The site on this target, a bacterial OB-fold domain-containing protein, posed an awkward chemical problem. It was built mostly from loops, where small nonpolar side chains and exposed backbone lay alongside a lysine and an aspartate. A binder had to cover the greasy parts without leaving the polar groups buried and unpartnered. The complexes described here were models, and every binding outcome was predicted from them rather than measured.

Target sequence: MRPARRTGHRPGPMNRNPAIRMSRRRTALAALAFAALLLPACRRAGSDVLGVAPAGTAVTVGTAMGTPTRQPVTVSGVMVEKCPVAGCWFVLKDDSGSIKVDTKSAGFVVVDVPVGTRITVGGRVDRDGTQPVIAADGIRY

Starting minibinder, 79 residues: GMGFSEEELEEYRRRFEEMKAQGPPSDKQLRQFFHFIIAMSPGPPPSEEDVAKLMRRIRKAKTADEKFEIFMKFVKENQ

The binder began with its second helix against the site. Its Arg31 formed a salt bridge with target Asp112, and Gln32 lay against target Val109, hydrogen-bonding to that residue's backbone. His35 rested on target Ala86 and Val111, Phe36 on target Lys104, Gly107 and Val109, Ala39 on target Cys88, and Met40 on target Lys104. From helix 3, Glu48 reached target Pro84. A script chose the mutations, applying each set to the best binder so far, the incumbent.

## Trial 1: Positions 32 and 46

With Gln32→Leu and Pro46→Arg, predicted binding went down sharply, and the binder could no longer be placed reliably. Leucine has no amide to continue the hydrogen bond from Gln32 to the backbone of target Val109. Pro46 had only grazed target Val85, but may have stiffened its own loop, so either loss could have mattered. The starting design stayed.

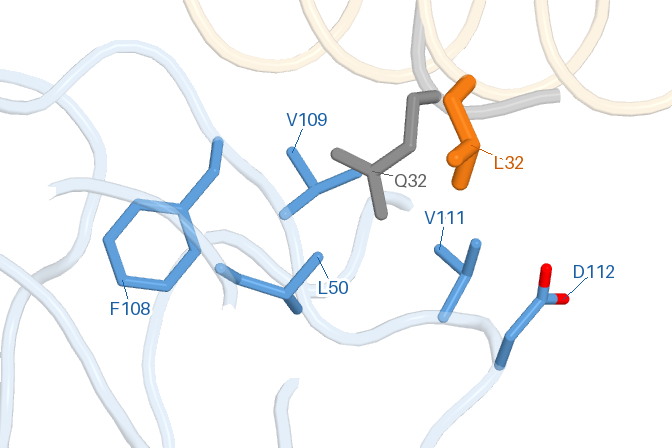
Gln32→Leu near target Phe108, Val109 and Val111, with the old side chain gray, the new one orange and target residues blue. Only one of the repeated predictions is pictured each time, with dashes for its possible hydrogen bonds; a bond that most other predictions lack is treated as absent in the text.

## Trial 2: Positions 31 and 48

Relative to the incumbent, Arg31→Val with Glu48→Asn greatly weakened the modelled association, leaving no dependable complex. Valine could not replace the salt bridge to target Asp112, which seemed the likelier cause, although the side chain resting on target Pro84 had also been shortened. Both mutations were dropped.

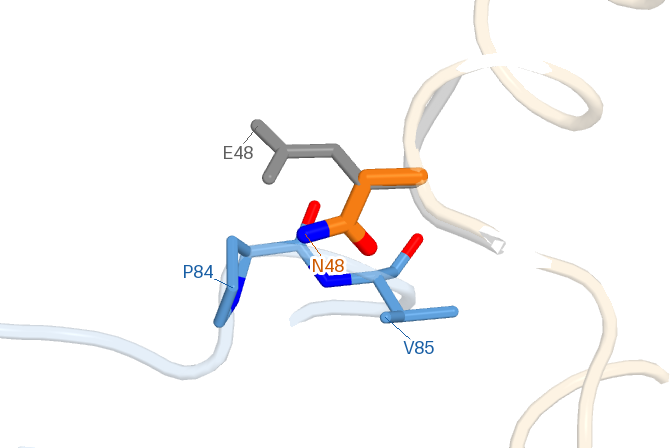
Glu48→Asn beside target Pro84 and Val85, with the variant laid onto the earlier design's pose.

## Trial 3: Positions 32 and 35

Incorporating Gln32→Tyr and His35→Lys was predicted to reduce affinity severely, and the pair was discarded. No convincing binding mode emerged. A bulky ring had replaced the amide bonded to target Val109, and a flexible cation had replaced the ring on target Ala86 and Val111. Both were plausible mismatches, and their effects could not be separated.

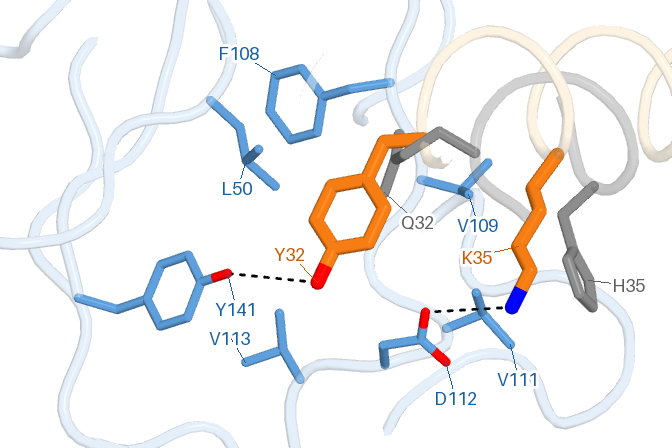
Gln32→Tyr and His35→Lys with target Leu50, Val109, Val111 and Asp112.

## Trial 4: The histidine at 35

When His35→Tyr was introduced, the computed verdict for binding was improvement, and this variant became the incumbent. Tyrosine lay on target Ala86 and Val111 as histidine had, while binder Glu48 gained a contact with target Val85. As the only mutation, Tyr35 earned the credit. Its larger ring probably covered those small nonpolar side chains more fully.

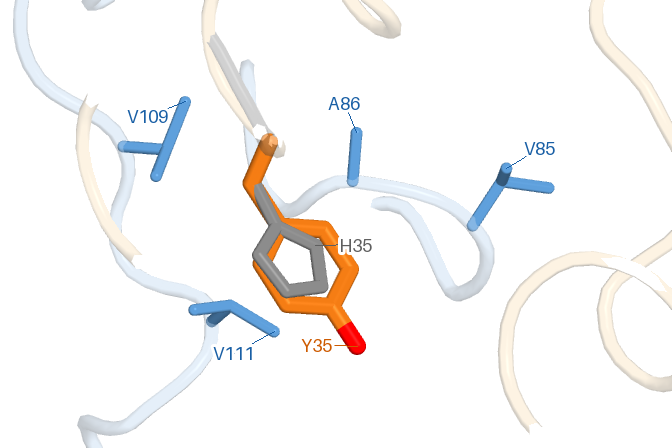
His35→Tyr among target Val85, Ala86, Val109 and Val111, with the old binder laid onto the new pose.

## Trial 5: Positions 28 and 44

The variant carrying Lys28→Arg and Pro44→Glu was expected to bind about as well as the incumbent, and was not adopted. On helix 2, Arg28 found a hydrogen bond to target Tyr141 where lysine had lacked a steady partner. Loop position 44 made no lasting contact either way. An exposed hydrogen bond competes with water, which may explain why this one brought no evident gain.

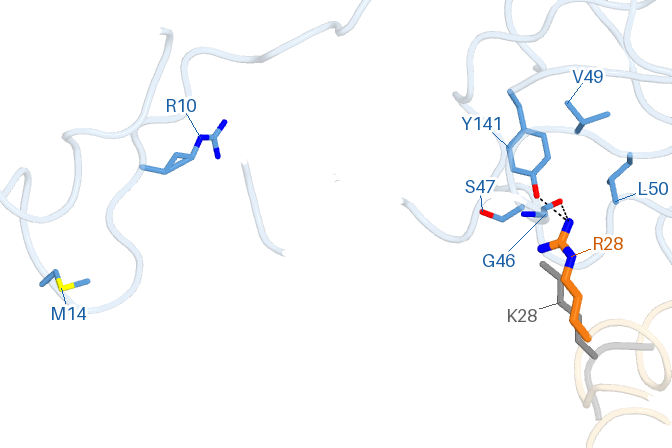
Lys28→Arg with target Val49, Leu50 and Tyr141.

## Trial 6: The glutamate at 48

With Glu48→Tyr alone, predicted binding went down, so glutamate stayed. Tyrosine touched the same target residues, Pro84 and Val85, but the binder shifted on the site. The ring may have been too bulky to fit there without disturbing the rest of the interface.

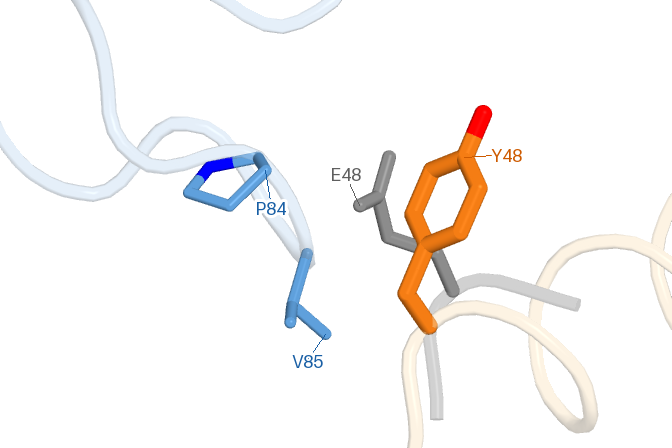
Glu48→Tyr beside target Pro84 and Val85.

## Trial 7: Positions 25 and 48

Compared with the incumbent, Pro25→Gly and Glu48→Gln weakened the predicted association, and neither was kept. Gln48 held on to target Pro84 but lost Val85. Binder position 25, in a loop, had no steady target contact before or after, though exchanging rigid proline for flexible glycine could have carried its own cost.

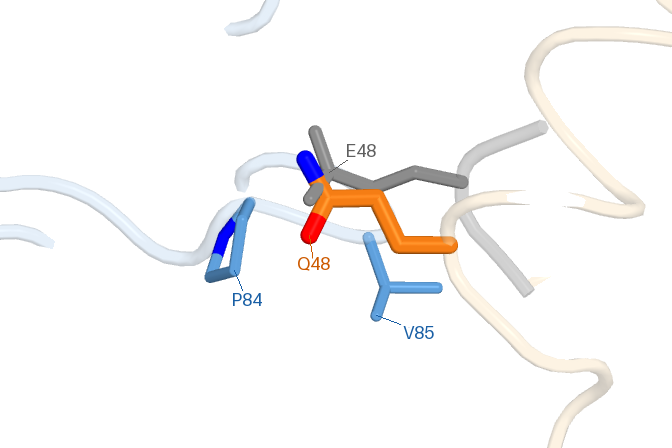
Glu48→Gln beside target Pro84 and Val85.

## Trial 8: Positions 38 and 51

Incorporating Ile38→Trp and Val51→Phe cut the expected affinity drastically, and the incumbent stood. Ile38 on helix 2 had just brushed target Val85 and Ala86, while Val51 on helix 3 had no regular target partner. The variant could not be positioned with confidence. Two large aromatics may have crowded the target's loop or the binder's own helices.

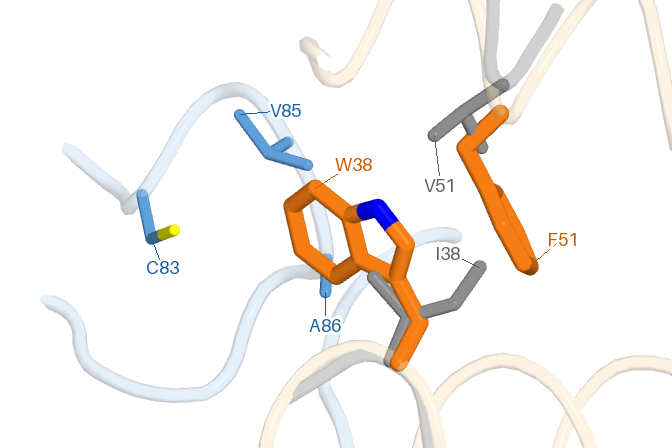
Ile38→Trp and Val51→Phe near target Cys83, Val85 and Ala86, with the variant laid onto the earlier design's pose.

## Trial 9: The tyrosine at 35

When Tyr35→Ile was introduced, the predicted verdict was severe impairment, and tyrosine was retained. Without the ring on target Ala86 and Val111, no reliable complex remained. Hydrophobicity alone was evidently insufficient. Histidine and tyrosine both offer a flat face, whereas isoleucine branches close to the backbone and probably could not cover the same surface.

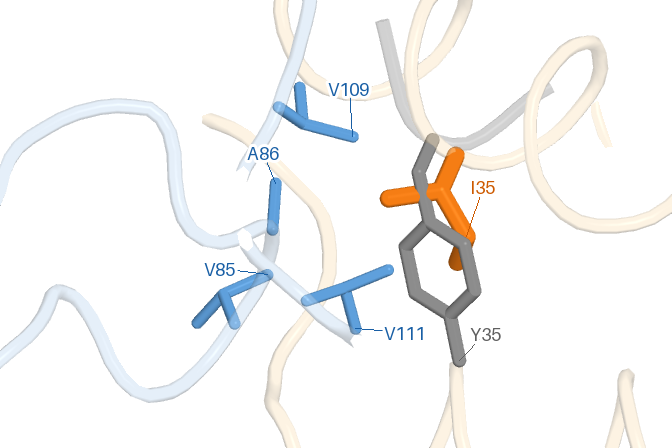
Tyr35→Ile among target Val85, Ala86, Val109 and Val111.

## Trial 10: Positions 36 and 48

The variant with Phe36→Trp and Glu48→Val was predicted to bind more strongly than the incumbent, and replaced it. Phenylalanine had leaned on target Lys104, Gly107 and Val109. Tryptophan kept the packing on Gly107 and hydrogen-bonded to the backbone of Lys104, something its indole NH allows and a phenyl ring does not.

Val48 retained target Pro84 and Val85, now meeting them with a compact nonpolar group instead of a charged one, and binder Pro45 also settled against Val85. Both mutations made chemical sense, but neither was tested alone.

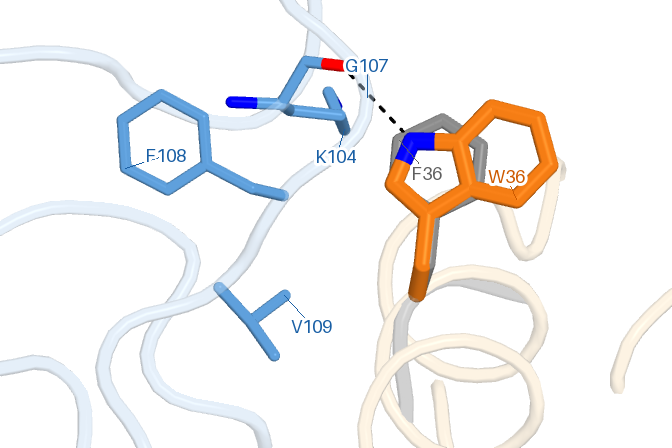
Phe36→Trp with target Lys104, Gly107, Phe108 and Val109.

## Trial 11: Positions 31 and 40

With Arg31→Gln and Met40→Ile, modelled binding fell, and the pair was set aside. Gln31 touched target Val111 and hydrogen-bonded to Asp112, but the salt bridge was gone. Ile40 lay on target Lys104 as methionine had. Elsewhere, Tyr35 gained target Val109 and Pro45 lost target Val85. A neutral hydrogen bond was perhaps a poor substitute for the charge pair, though isoleucine may have contributed.

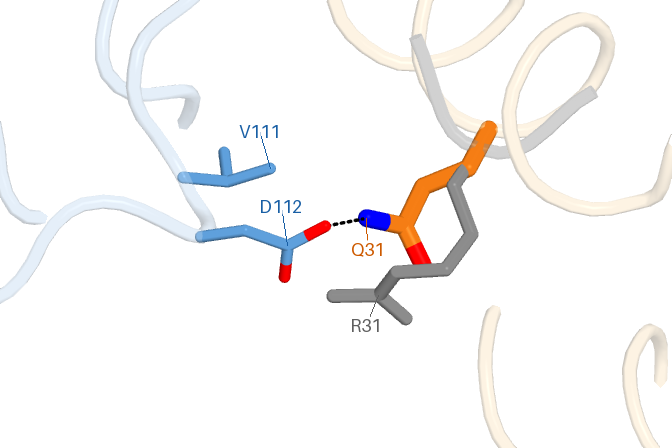
Arg31→Gln beside target Val111 and Asp112.

## Trial 12: Positions 36 and 39

Relative to the incumbent, Trp36→Thr with Ala39→Tyr greatly weakened the computed association, and both were rejected. The model gave no trustworthy arrangement. Threonine removed the indole that had engaged target Lys104 and Gly107, while tyrosine put a large ring where a methyl group already reached target Cys88. Lost contact, crowding or both could have been responsible.

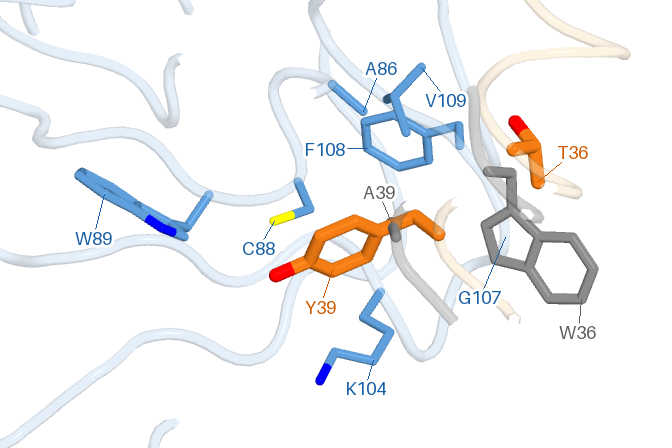
Ala39→Tyr and Trp36→Thr with target Ala86, Cys88, Lys104 and Gly107.

## Trial 13: Positions 28 and 39

Incorporating Lys28→Phe and Ala39→Gly boosted predicted affinity, giving a new incumbent. Lys28 had only skimmed target Tyr141, whereas phenylalanine found a nonpolar partner in target Leu50. Gly39 gave up alanine's packing on target Cys88 for glancing contacts with Ala86, Cys88 and Lys104.

Nearby, Tyr35 gained target Val109 and Ile38 settled onto target Ala86. Glycine usually destabilizes a helix, but removing the methyl may have let this one sit closer. The gain could equally have come from Phe28.

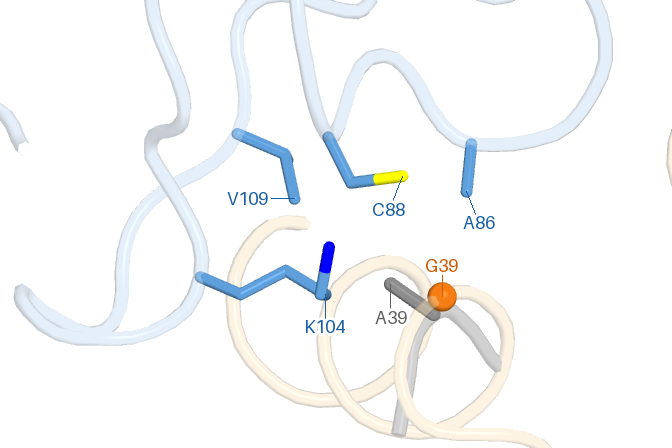
Ala39→Gly among target Ala86, Cys88, Lys104 and Val109.

## Trial 14: Positions 36 and 40

When Trp36→Glu and Met40→Asp were introduced, the modelled verdict was heavy impairment, with no credible placement, and the incumbent remained. Acids near target Lys104 might have looked attractive, but tryptophan had bonded to its backbone and methionine had packed against it. Carboxylates could supply neither the donor nor the nonpolar surface, and would probably have been costly to bury.

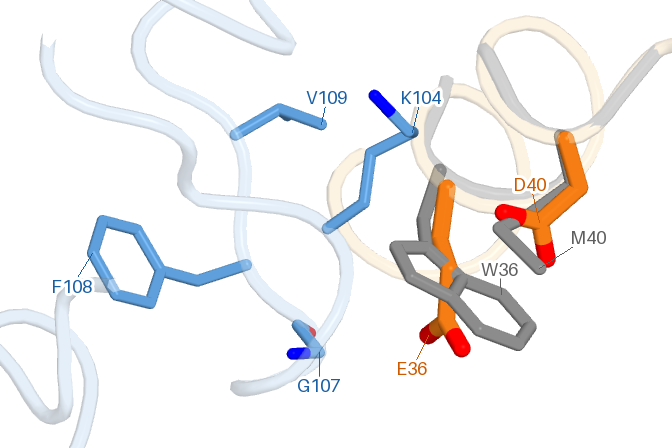
Trp36→Glu and Met40→Asp near target Lys104, Gly107 and Val109, with the variant laid onto the earlier design's pose.

## Trial 15: Positions 31 and 48 revisited

The variant with Arg31→Lys and Val48→Leu showed predicted binding on par with the incumbent, which stayed. Lysine preserved the salt bridge to target Asp112, though not arginine's packing against it. Leu48 kept target Val85 but lost Pro84, the binder shifted, and its Pro45 came off Val85. This tolerance suggested that positive charge at 31 mattered more than the group carrying it.

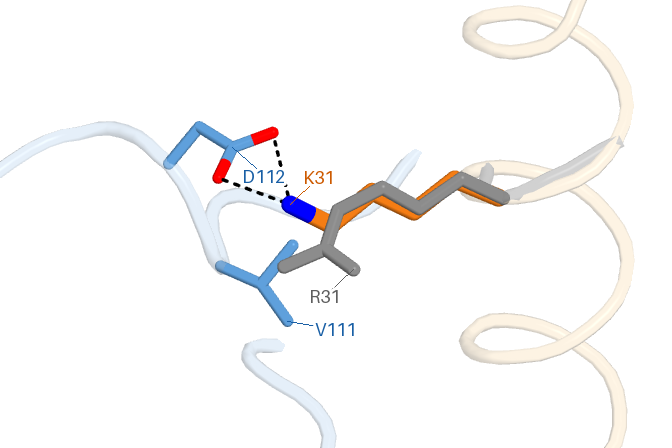
Arg31→Lys beside target Val111 and Asp112, with the old binder laid onto the new pose.

## Trial 16: Positions 31 and 36

With Arg31→Glu and Trp36→Met, computed binding dropped steeply, and neither mutation was carried forward. No well-defined complex was found. Glutamate would presumably have repelled target Asp112, and methionine offered neither a flat face for target Gly107 nor a donor for the backbone of Lys104.

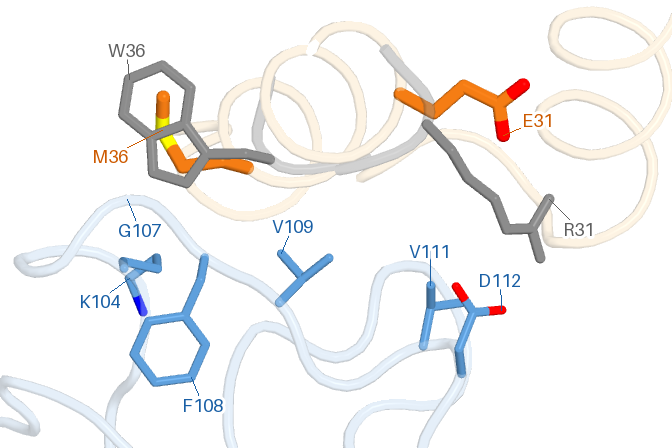
Trp36→Met and Arg31→Glu with target Lys104, Gly107, Val111 and Asp112.

## Trial 17: Positions 31 and 51

Against the incumbent, Arg31→Ala with Val51→Ile greatly weakened the predicted association, and the pair was dropped. Alanine lost the salt bridge to target Asp112 and found no other steady partner, and the binder moved. Position 51 grazed target Val85 both before and after, so the missing charge pair was the more likely explanation.

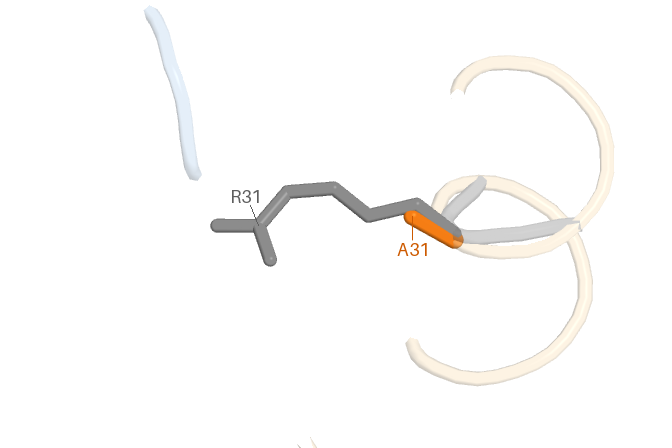
Arg31→Ala, with the old binder laid onto the new pose and no target residue drawn.

## Trial 18: Positions 36 and 45

Incorporating Trp36→Tyr and Pro45→Ile reduced the expected affinity, leaving the incumbent in place. Tyrosine lay on target Lys104 and Gly107 but lacked the backbone hydrogen bond. Ile45 kept the loop's contact with target Val85, which binder Val51 now joined. However, Tyr35 lost target Ala86 and Val109, and Ile38 also lost Ala86. Helix 2 seemed less well seated, though either mutation could have caused that.

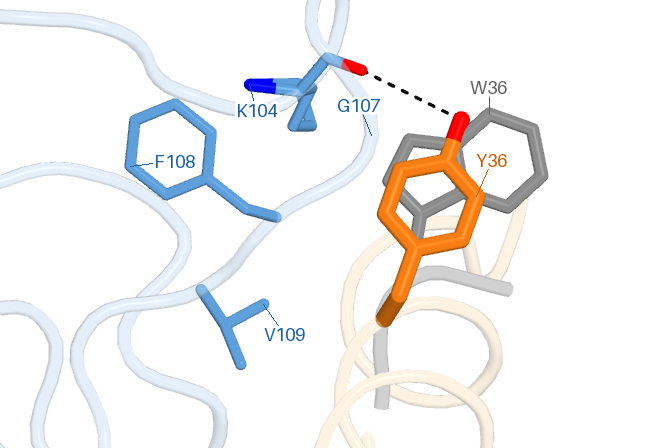
Trp36→Tyr with target Lys104, Gly107, Phe108 and Val109.

## The resulting design

The best design was the one from trial 13, which carried Lys28→Phe, His35→Tyr, Phe36→Trp, Ala39→Gly and Glu48→Val. It was predicted to bind far better than the starting design, and its interface was modelled with confidence.

Final sequence: GMGFSEEELEEYRRRFEEMKAQGPPSDFQLRQFFYWIIGMSPGPPPSVEDVAKLMRRIRKAKTADEKFEIFMKFVKENQ

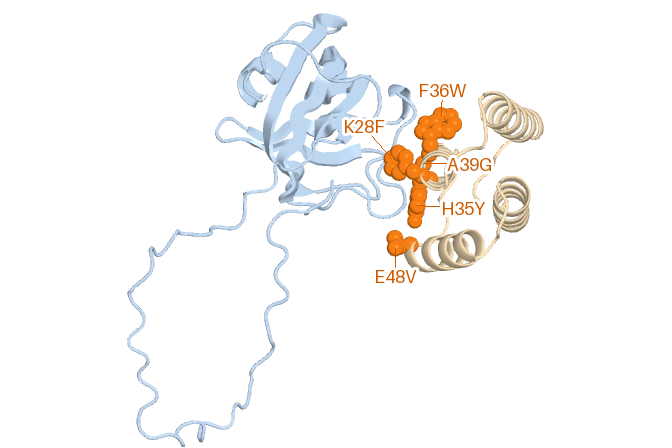
The whole final complex, with the target pale blue, the binder pale orange and the side chains that differ from the start as orange spheres.

## What the target asked of a binder

The predictions favored a helix that laid aromatic rings over the target's loops and paired off a few polar groups. Binder position 31 called for a cation, arginine or lysine, opposite target Asp112. Position 35 did best with tyrosine over target Ala86, Val109 and Val111, the only improvement traced to a single mutation. At 36, the preferred residue was tryptophan, which covered target Gly107 while bonding to the backbone of Lys104. Gln32, bonded to the backbone of target Val109, and Met40, against target Lys104, appeared worth keeping, though they were only ever replaced alongside another mutation.

Around that core, the favored design had Phe28 on target Leu50, a minimal residue at 39 near target Cys88, and compact nonpolar side chains (Ile38, Pro45 and Val48) along the target loop from Pro84 to Ala86. These preferences rested mostly on paired mutations and were correspondingly less certain.

The models argued against removing or reversing the charge at 31, losing the ring at 35 or 36, and placing acids at 36 and 40. Variants with large aromatics at 38, 39, 48 or 51 also fared worse, probably because that end of the interface had little room to spare.